# A helical minibinder against a Sphingopyxis nuclear transport factor 2 family protein

An alanine on one of the target's helices sits at the centre of this site, its small side chain letting the binder approach closely. The target is a nuclear transport factor 2 family protein from an unclassified Sphingopyxis, and the binder has 66 residues.

Target sequence: MTKDQIFEKIQDVIAARKDRDRERLKLLVAEGATYRVAAEDGSLPGFPVEDDDVGTAIDKLINLIDYGKVTYAIPIVDGLRATVVIKVEATSKGVPHDLRLCGMWEFDADGRAISLTEYTDTAAMRDWLTRAAGAAAGVPVPQDNLETVAAP

Starting binder: MPNWSPRDRRKADALKEVLERYGITDPKVRIAFARAYLDIVGASDAMLDAAEKLETDDELERFLSQ

Folding the sequences together gives this model.
Amino acid sequence: MTKDQIFEKIQDVIAARKDRDRERLKLLVAEGATYRVAAEDGSLPGFPVEDDDVGTAIDKLINLIDYGKVTYAIPIVDGLRATVVIKVEATSKGVPHDLRLCGMWEFDADGRAISLTEYTDTAAMRDWLTRAAGAAAGVPVPQDNLETVAAP
Amino acid sequence: MPNWSPRDRRKADALKEVLERYGITDPKVRIAFARAYLDIVGASDAMLDAAEKLETDDELERFLSQ
């Protein structure tokens, strides 16, 4: 596969993800593929965790996070492996967030995705998902203040 | 109540930290928030089913400590 073909496959997967197109994702993603968000202990606890059933992980992500506009930065491609940064206008439980993901992709020889690890600001993602949980429960959750609290 | 898998246990620990950090104090609100949080972070069906049965703050604390 050429570099342009690998990047087209990445865009196809993300478009299918955005469209919540489970059937197309099954064609684009190999059985036994792995997906995870790279997080340190406790910062974003196993969400979604590495799983034998990538279909379950896809279903959970589609139900939890809506993708709006996606913007691609310049990809780096080396053979069947690629790194690409995306910006996603995302929404969870009505709470919007500008989600920035650095994805490390691997494809098989048939052009199906076999591995994706996403790196992100785990503190921002945790705060966003906490606000989303608050919205779903009908509870206002204060934004974690990035400016210093005036007094302890 | 069953012991949580390592994955679900990490989610319980994160939830405990969030409840403390953001000052959610009303027991009914804490239980409602816990259910929503665990759903959002992709807790197992077994954990979600157990969370749906929570009625008291003591039950929530035991739930989170497994």
């Amino acid at each position: 596969m050429t570099k342009d073909q690998i990047f087209e496959k990445i865009q196809d997967v993300i478009a299918a993800r955005k469209d919540r197109d489970r059937e197309r994702l099954k064609l684009l993603v190999a059985e036994g593929a792995t997906y995870r968000v790279a997080a340190e202990d406790g910062s974003l606890p196993g969400f979604p965790v590495e799983d034998d059933d990538v279909g379950t992980a896809i279903d959970k992500l589609i139900n939890l996070i809506d993708y709006g506009k996606v913007t691609y930065a310049i990809p780096i491609v080396d053979g069947l492996r690629a790194t690409v940064v995306i910006k996603v206008e995302a929404t969870s439980k009505g709470v919007p967030h500008d989600l920035r993901l650095c994805g490390m992709w691997e494809f098989d020889a048939d052009g199906r995705a076999i591995s994706l690890t996403e790196y992100t600001d785990t503190a921002a993602m945790r705060d966003w998902l906490t606000r989303a949980a608050g919205a779903a429960a009908g509870v206002p959750v204060p934004q974690d203040n990035l400016e210093t609290v005036a007094a302890p | 109540m069953p012991n949580w898998s390592p994955r679900d246990r990490r989610k319980a620990d994160a939830l405990k930290e969030v409840l403390e950090r953001y000052g959610i104090t009303d027991p009914k609100v804490r239980i409602a928030f816990a259910r929503a949080y665990l759903d959002i972070v992709g807790a197992s069906d077994a954990m979600l089913d157990a969370a749906e049965k929570l009625e008291t703050d003591d039950e929530l604390e035991r739930f989170l400590s497994q």

All structures and effects on binding described here are computed, not measured. At the start, binder helix 2 covers that alanine, target A133, while binder helix 1 runs past target P45 and T130. Each variant makes two changes to the parent sequence, the best design so far, and is compared with it. Only improvements are carried forward.

## Helix 1 and its neighbouring loops

The first variant combines N3K and K11R. Binder N3 has no steady contact, and K11 only grazes target P45 and G46. Predicted affinity is lower. No reliable binding pose emerges, and such sparse original contacts do not explain why.

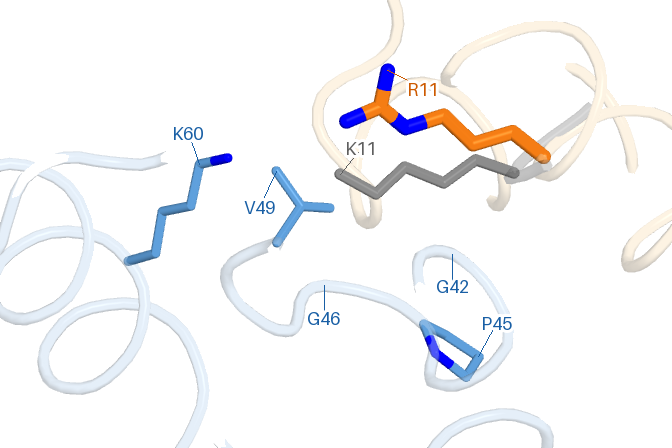
K11R near target P45, G46 and V49, with the old side chain gray, the new one orange and target residues blue. Throughout, dashed lines are the polar contacts of just the one model drawn; the text follows the consensus of the predictions, so the two can differ.

V18T and Y22K alter two residues that rest on target T130, with Y22 also reaching V141. This variant is predicted to bind more tightly and becomes the parent sequence. T18 barely meets T130, but K22 keeps the V141 contact, forms salt bridges with target D127 and D144, and hydrogen bonds to the P142 backbone. Lysine plausibly suits this acidic pocket, although its effect is not separated from that of T18.

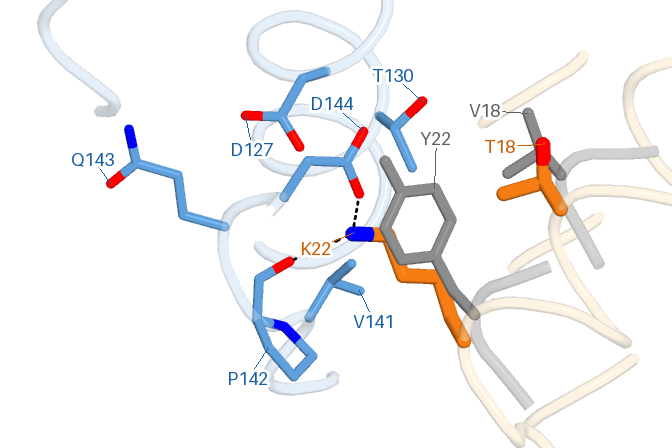
Y22K and V18T with target D127, T130, V141, P142 and D144.

## Contacts along helices 1 and 2

A36G removes a methyl group lying against target A133, A136 and A137, while R62E reverses a charge with no steady partner. The pair is expected to hurt, and the binder's placement becomes uncertain. Glycine may both sacrifice packing and loosen helix 2.

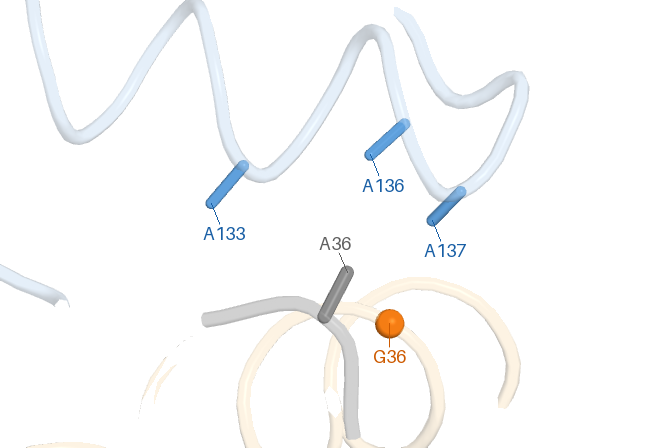
A36G opposite target A133, A136 and A137.

Next come V29P, at a contact with target V139, and I40T, at a residue nestled among target L64, K93, L129, A132 and A133. The predicted loss is large, with no dependable pose. Threonine is probably too small and polar for this mostly hydrophobic patch, and proline may disturb the helix.

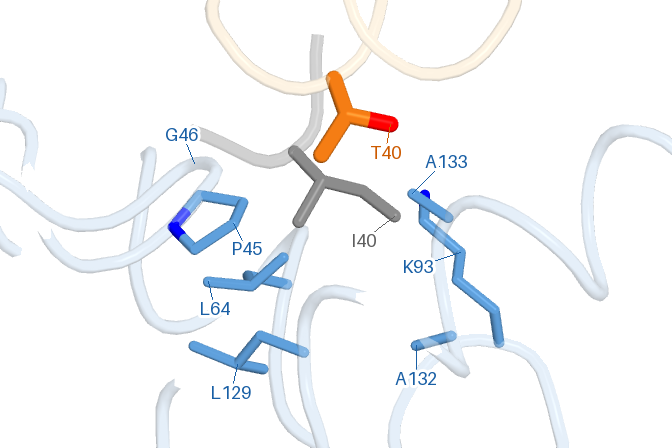
I40T among target L64, K93, L129, A132 and A133.

R7L and Y37I replace residues that touch target V49 and A133, respectively. Predicted affinity is much lower, and the complex cannot be placed with confidence. Leucine removes a positive charge near target D51, while branched isoleucine may fit poorly where a ring lay.

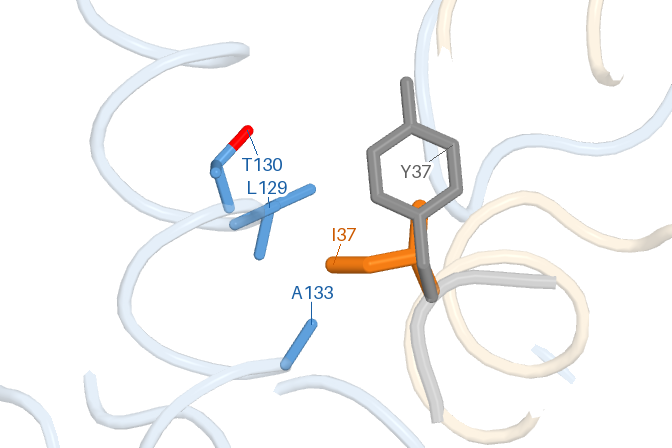
Y37I laid onto the parent pose, with target L129, T130 and A133.

F33Y and A36V enlarge neighbouring side chains. Binder F33 contacts target T130, A133, G134 and V141, and A36 meets A133, A136 and A137. The variant is predicted to bind far more weakly and lacks a reliable pose. There may be little room for an added hydroxyl or branch where the helices meet.

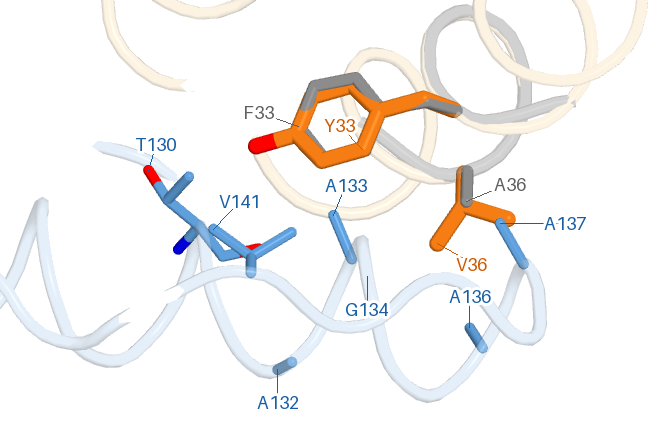
F33Y and A36V laid onto the parent pose, with target T130, A133, G134, A137 and V141.

R21Y replaces an arginine paired with target D144, and Y37R replaces the ring on target A133. Together they are expected to hurt considerably. No trustworthy pose remains, perhaps because a salt bridge is removed while a charge arrives beside a nonpolar surface.

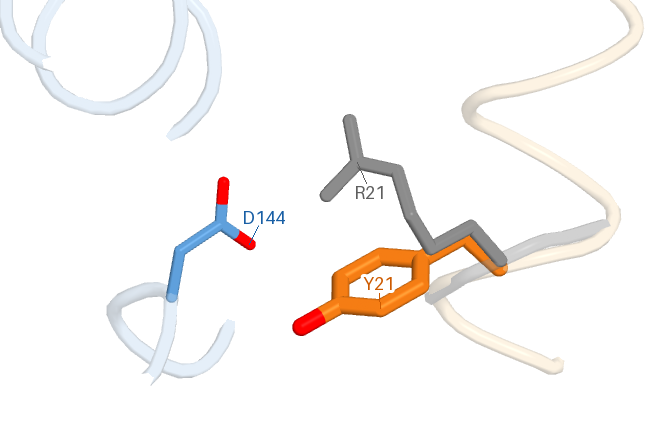
R21Y laid onto the parent pose, with target D144.

In R7V with R10Q, the original arginines lie against target V49 and lightly against target D41 and G42, respectively. A large predicted loss follows, without a settled pose. Removing two positive charges beside acidic target loops is a plausible cause.

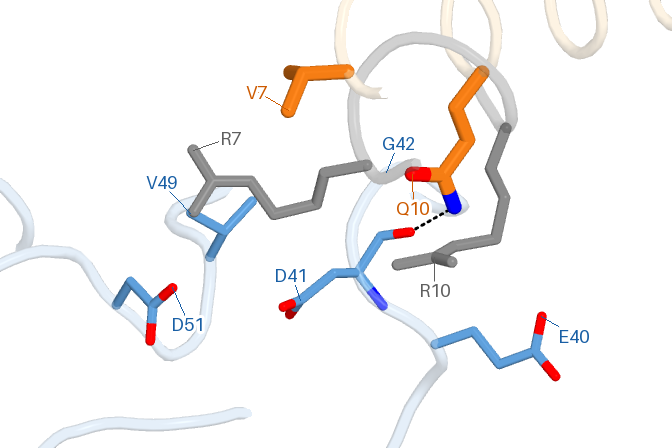
R7V and R10Q near target E40, D41, G42, V49 and D51.

A32D changes a residue that brushes target A137, and I40A shortens the side chain contacting target L64, L129 and their neighbours. Predicted affinity is far lower, and the pose is unresolved. Alanine would leave that patch underfilled, though the new acid may also contribute.

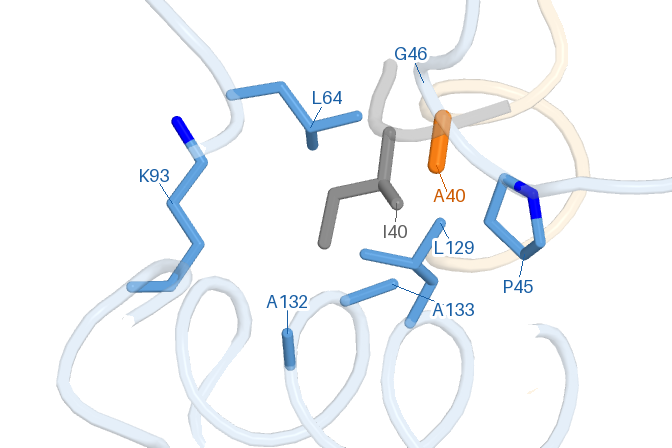
I40A with target L64, K93, L129, A132 and A133.

I40A also appears with F33L, which replaces the ring spanning target T130, A133, G134 and V141. This combination is predicted to bind much more weakly, again with no convincing pose. Both changes shrink hydrophobic contacts. The losses whenever I40 is replaced suggest that its bulk matters, but no variant tests it alone.

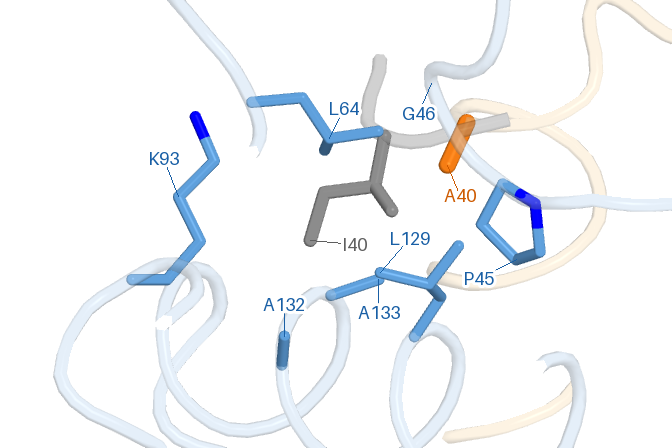
I40A, from the variant with F33L, facing target L64, L129 and A133.

R7K and V41F change binder residues that touch target V49 and P45, respectively. The result is a large predicted gain, and both enter the parent sequence. K7 forms a salt bridge with target D51, while F41 extends from target P45 to R126, L129 and T130. The ring probably fills space that valine left open, though lysine may share the credit. Binder K22 loses its D127 bridge, and F33 its T130 contact.

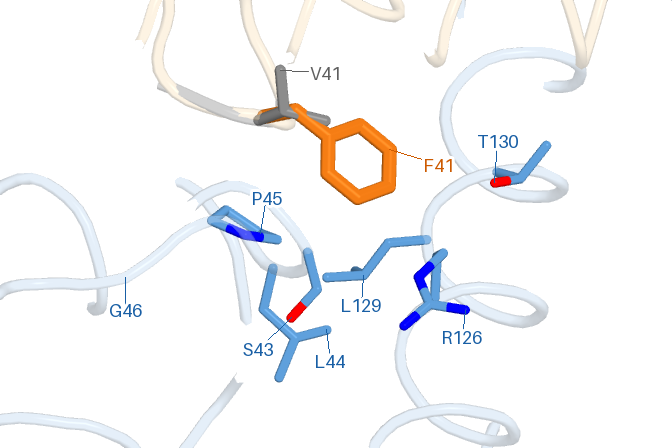
V41F with target P45, R126, L129 and T130.

K7H replaces the lysine paired with target D51, and F33Q the ring on target A133, G134 and V141. Predicted affinity is much lower, with no secure placement. Histidine is shorter and mostly uncharged, and polar glutamine is likely a poor substitute for a flat hydrophobic face.

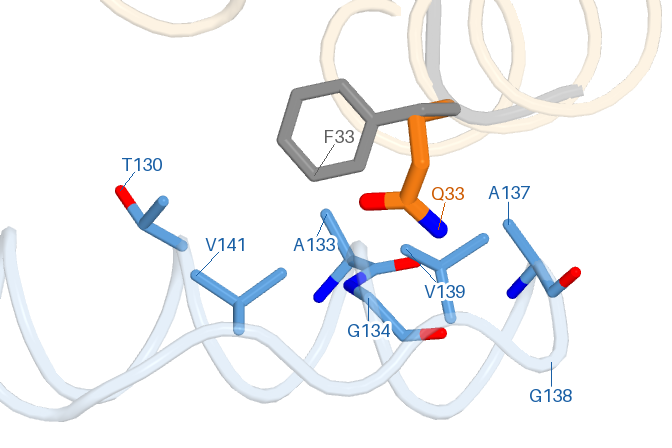
F33Q laid onto the parent pose, with target A133, G134 and V141.

## The helix pair around target R126 and D144

K22R alters the residue contacting target V141, P142 and D144, while A36L enlarges the one on target A133. The variant is predicted to bind far more weakly. In a shifted pose, R22 bridges target D127 and D144 but approaches the like-charged R131, and L36 still touches A133. Binder I24 gains target P142, but V29 leaves V139, and F33 leaves A133 and G134. Leucine may wedge the helices apart, at a cost that the salt bridges do not offset.

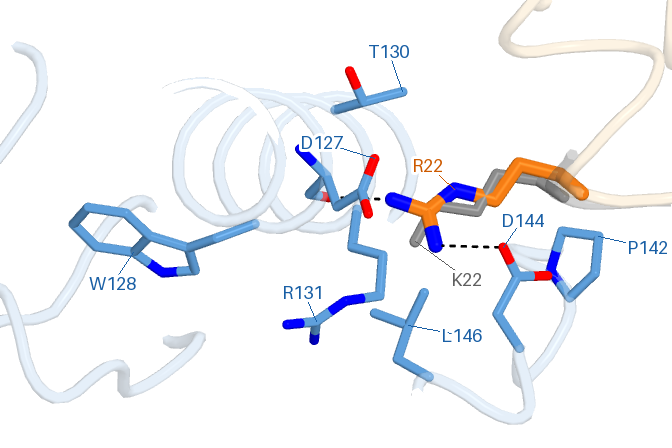
K22R, with the old binder laid onto the new pose, near target D127, R131 and D144.

A14S changes a residue with no steady contact in the parent, and V29D one that rests on target V139. These changes are expected to help and are carried forward. S14 packs against target P45 and hydrogen bonds to R126, while D29 retains V139. Binder T18 also bonds to R126 and K22 regains D127, although F41 loses R126 and R21 now lies near its like charge. The added hydrogen bonds may account for the gain, but neither change is tested alone.

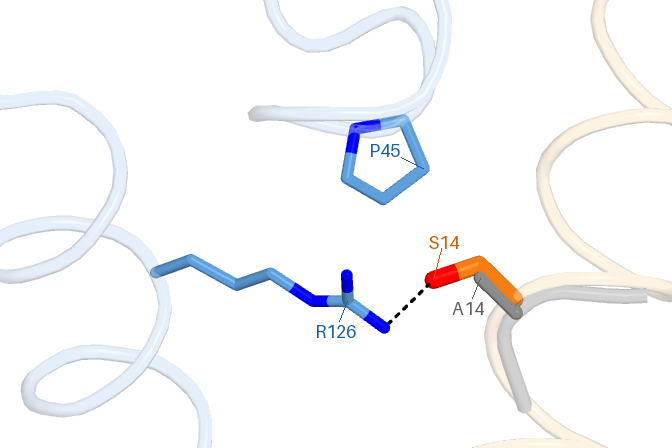
A14S with target P45 and R126.

R10K modifies a salt bridge to target D41, and F33G strips the side chain from target T130, A133, G134 and V141. The predicted loss is large, and no pose is well defined. Since lysine keeps the charge, the missing ring is the likelier cause.

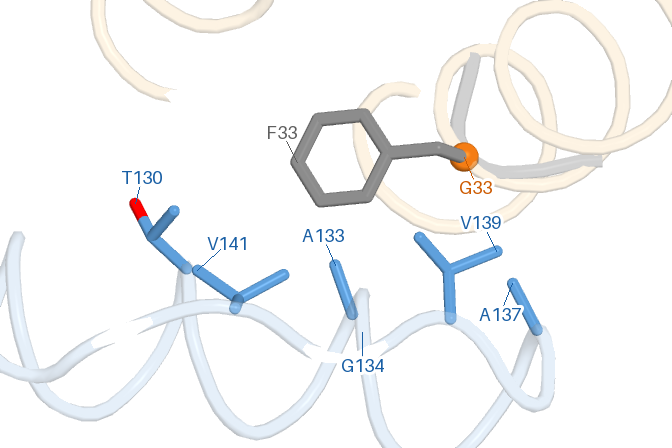
F33G laid onto the parent pose, with target T130, A133, G134 and V141.

T18L removes a hydrogen bond to target R126, while Y37H replaces a ring now only skimming target P45, R126, T130 and A133. Predicted affinity is far lower, with no reliable pose. Leucine may crowd R126. The light contacts of Y37 explain little, although it could support the binder's own fold.

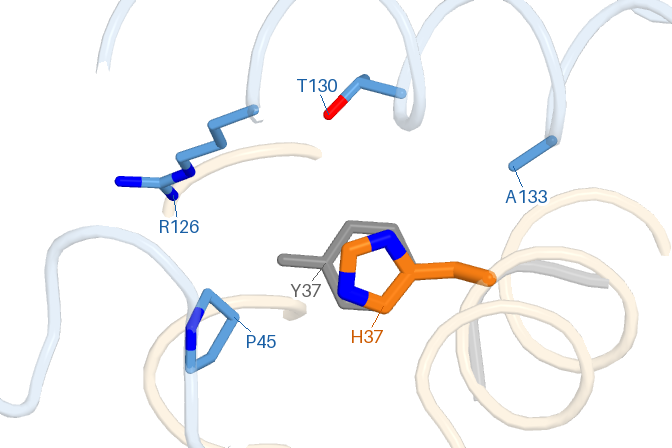
Y37H laid onto the parent pose, with target P45, R126, T130 and A133.

## The resulting interface

The best design carries R7K, A14S, V18T, Y22K, V29D and V41F. It has a confidently modelled interface and is predicted to bind much more tightly than the starting binder.

Final binder: MPNWSPKDRRKADSLKETLERKGITDPKDRIAFARAYLDIFGASDAMLDAAEKLETDDELERFLSQ

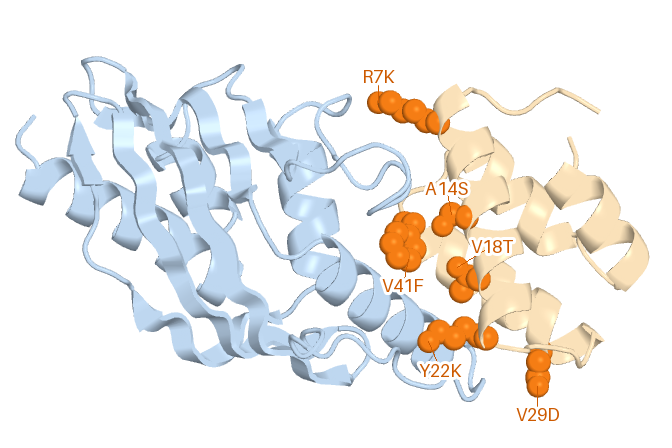
The final complex, with the target pale blue, the binder pale orange and side chains that differ from the start as orange spheres.

The predictions favor a hydrophobic centre on binder helix 2: F33 over target A133, G134 and V141, a small A36 against A133, I40 beside L64 and A132, and F41 on L129. On helix 1, they favor positive K7 and R10 facing target D51 and D41, and K22 between D127 and D144, with R21 also reaching D144. Binder S14, T18 and E17 offer target R126 small hydroxyl side chains and an acid.

Because changes come in pairs, individual preferences remain inferences. The predictions argue against shrinking or adding polarity to binder F33 or I40, resizing A36, replacing Y37, or removing the positive charges that face the target's acidic loops.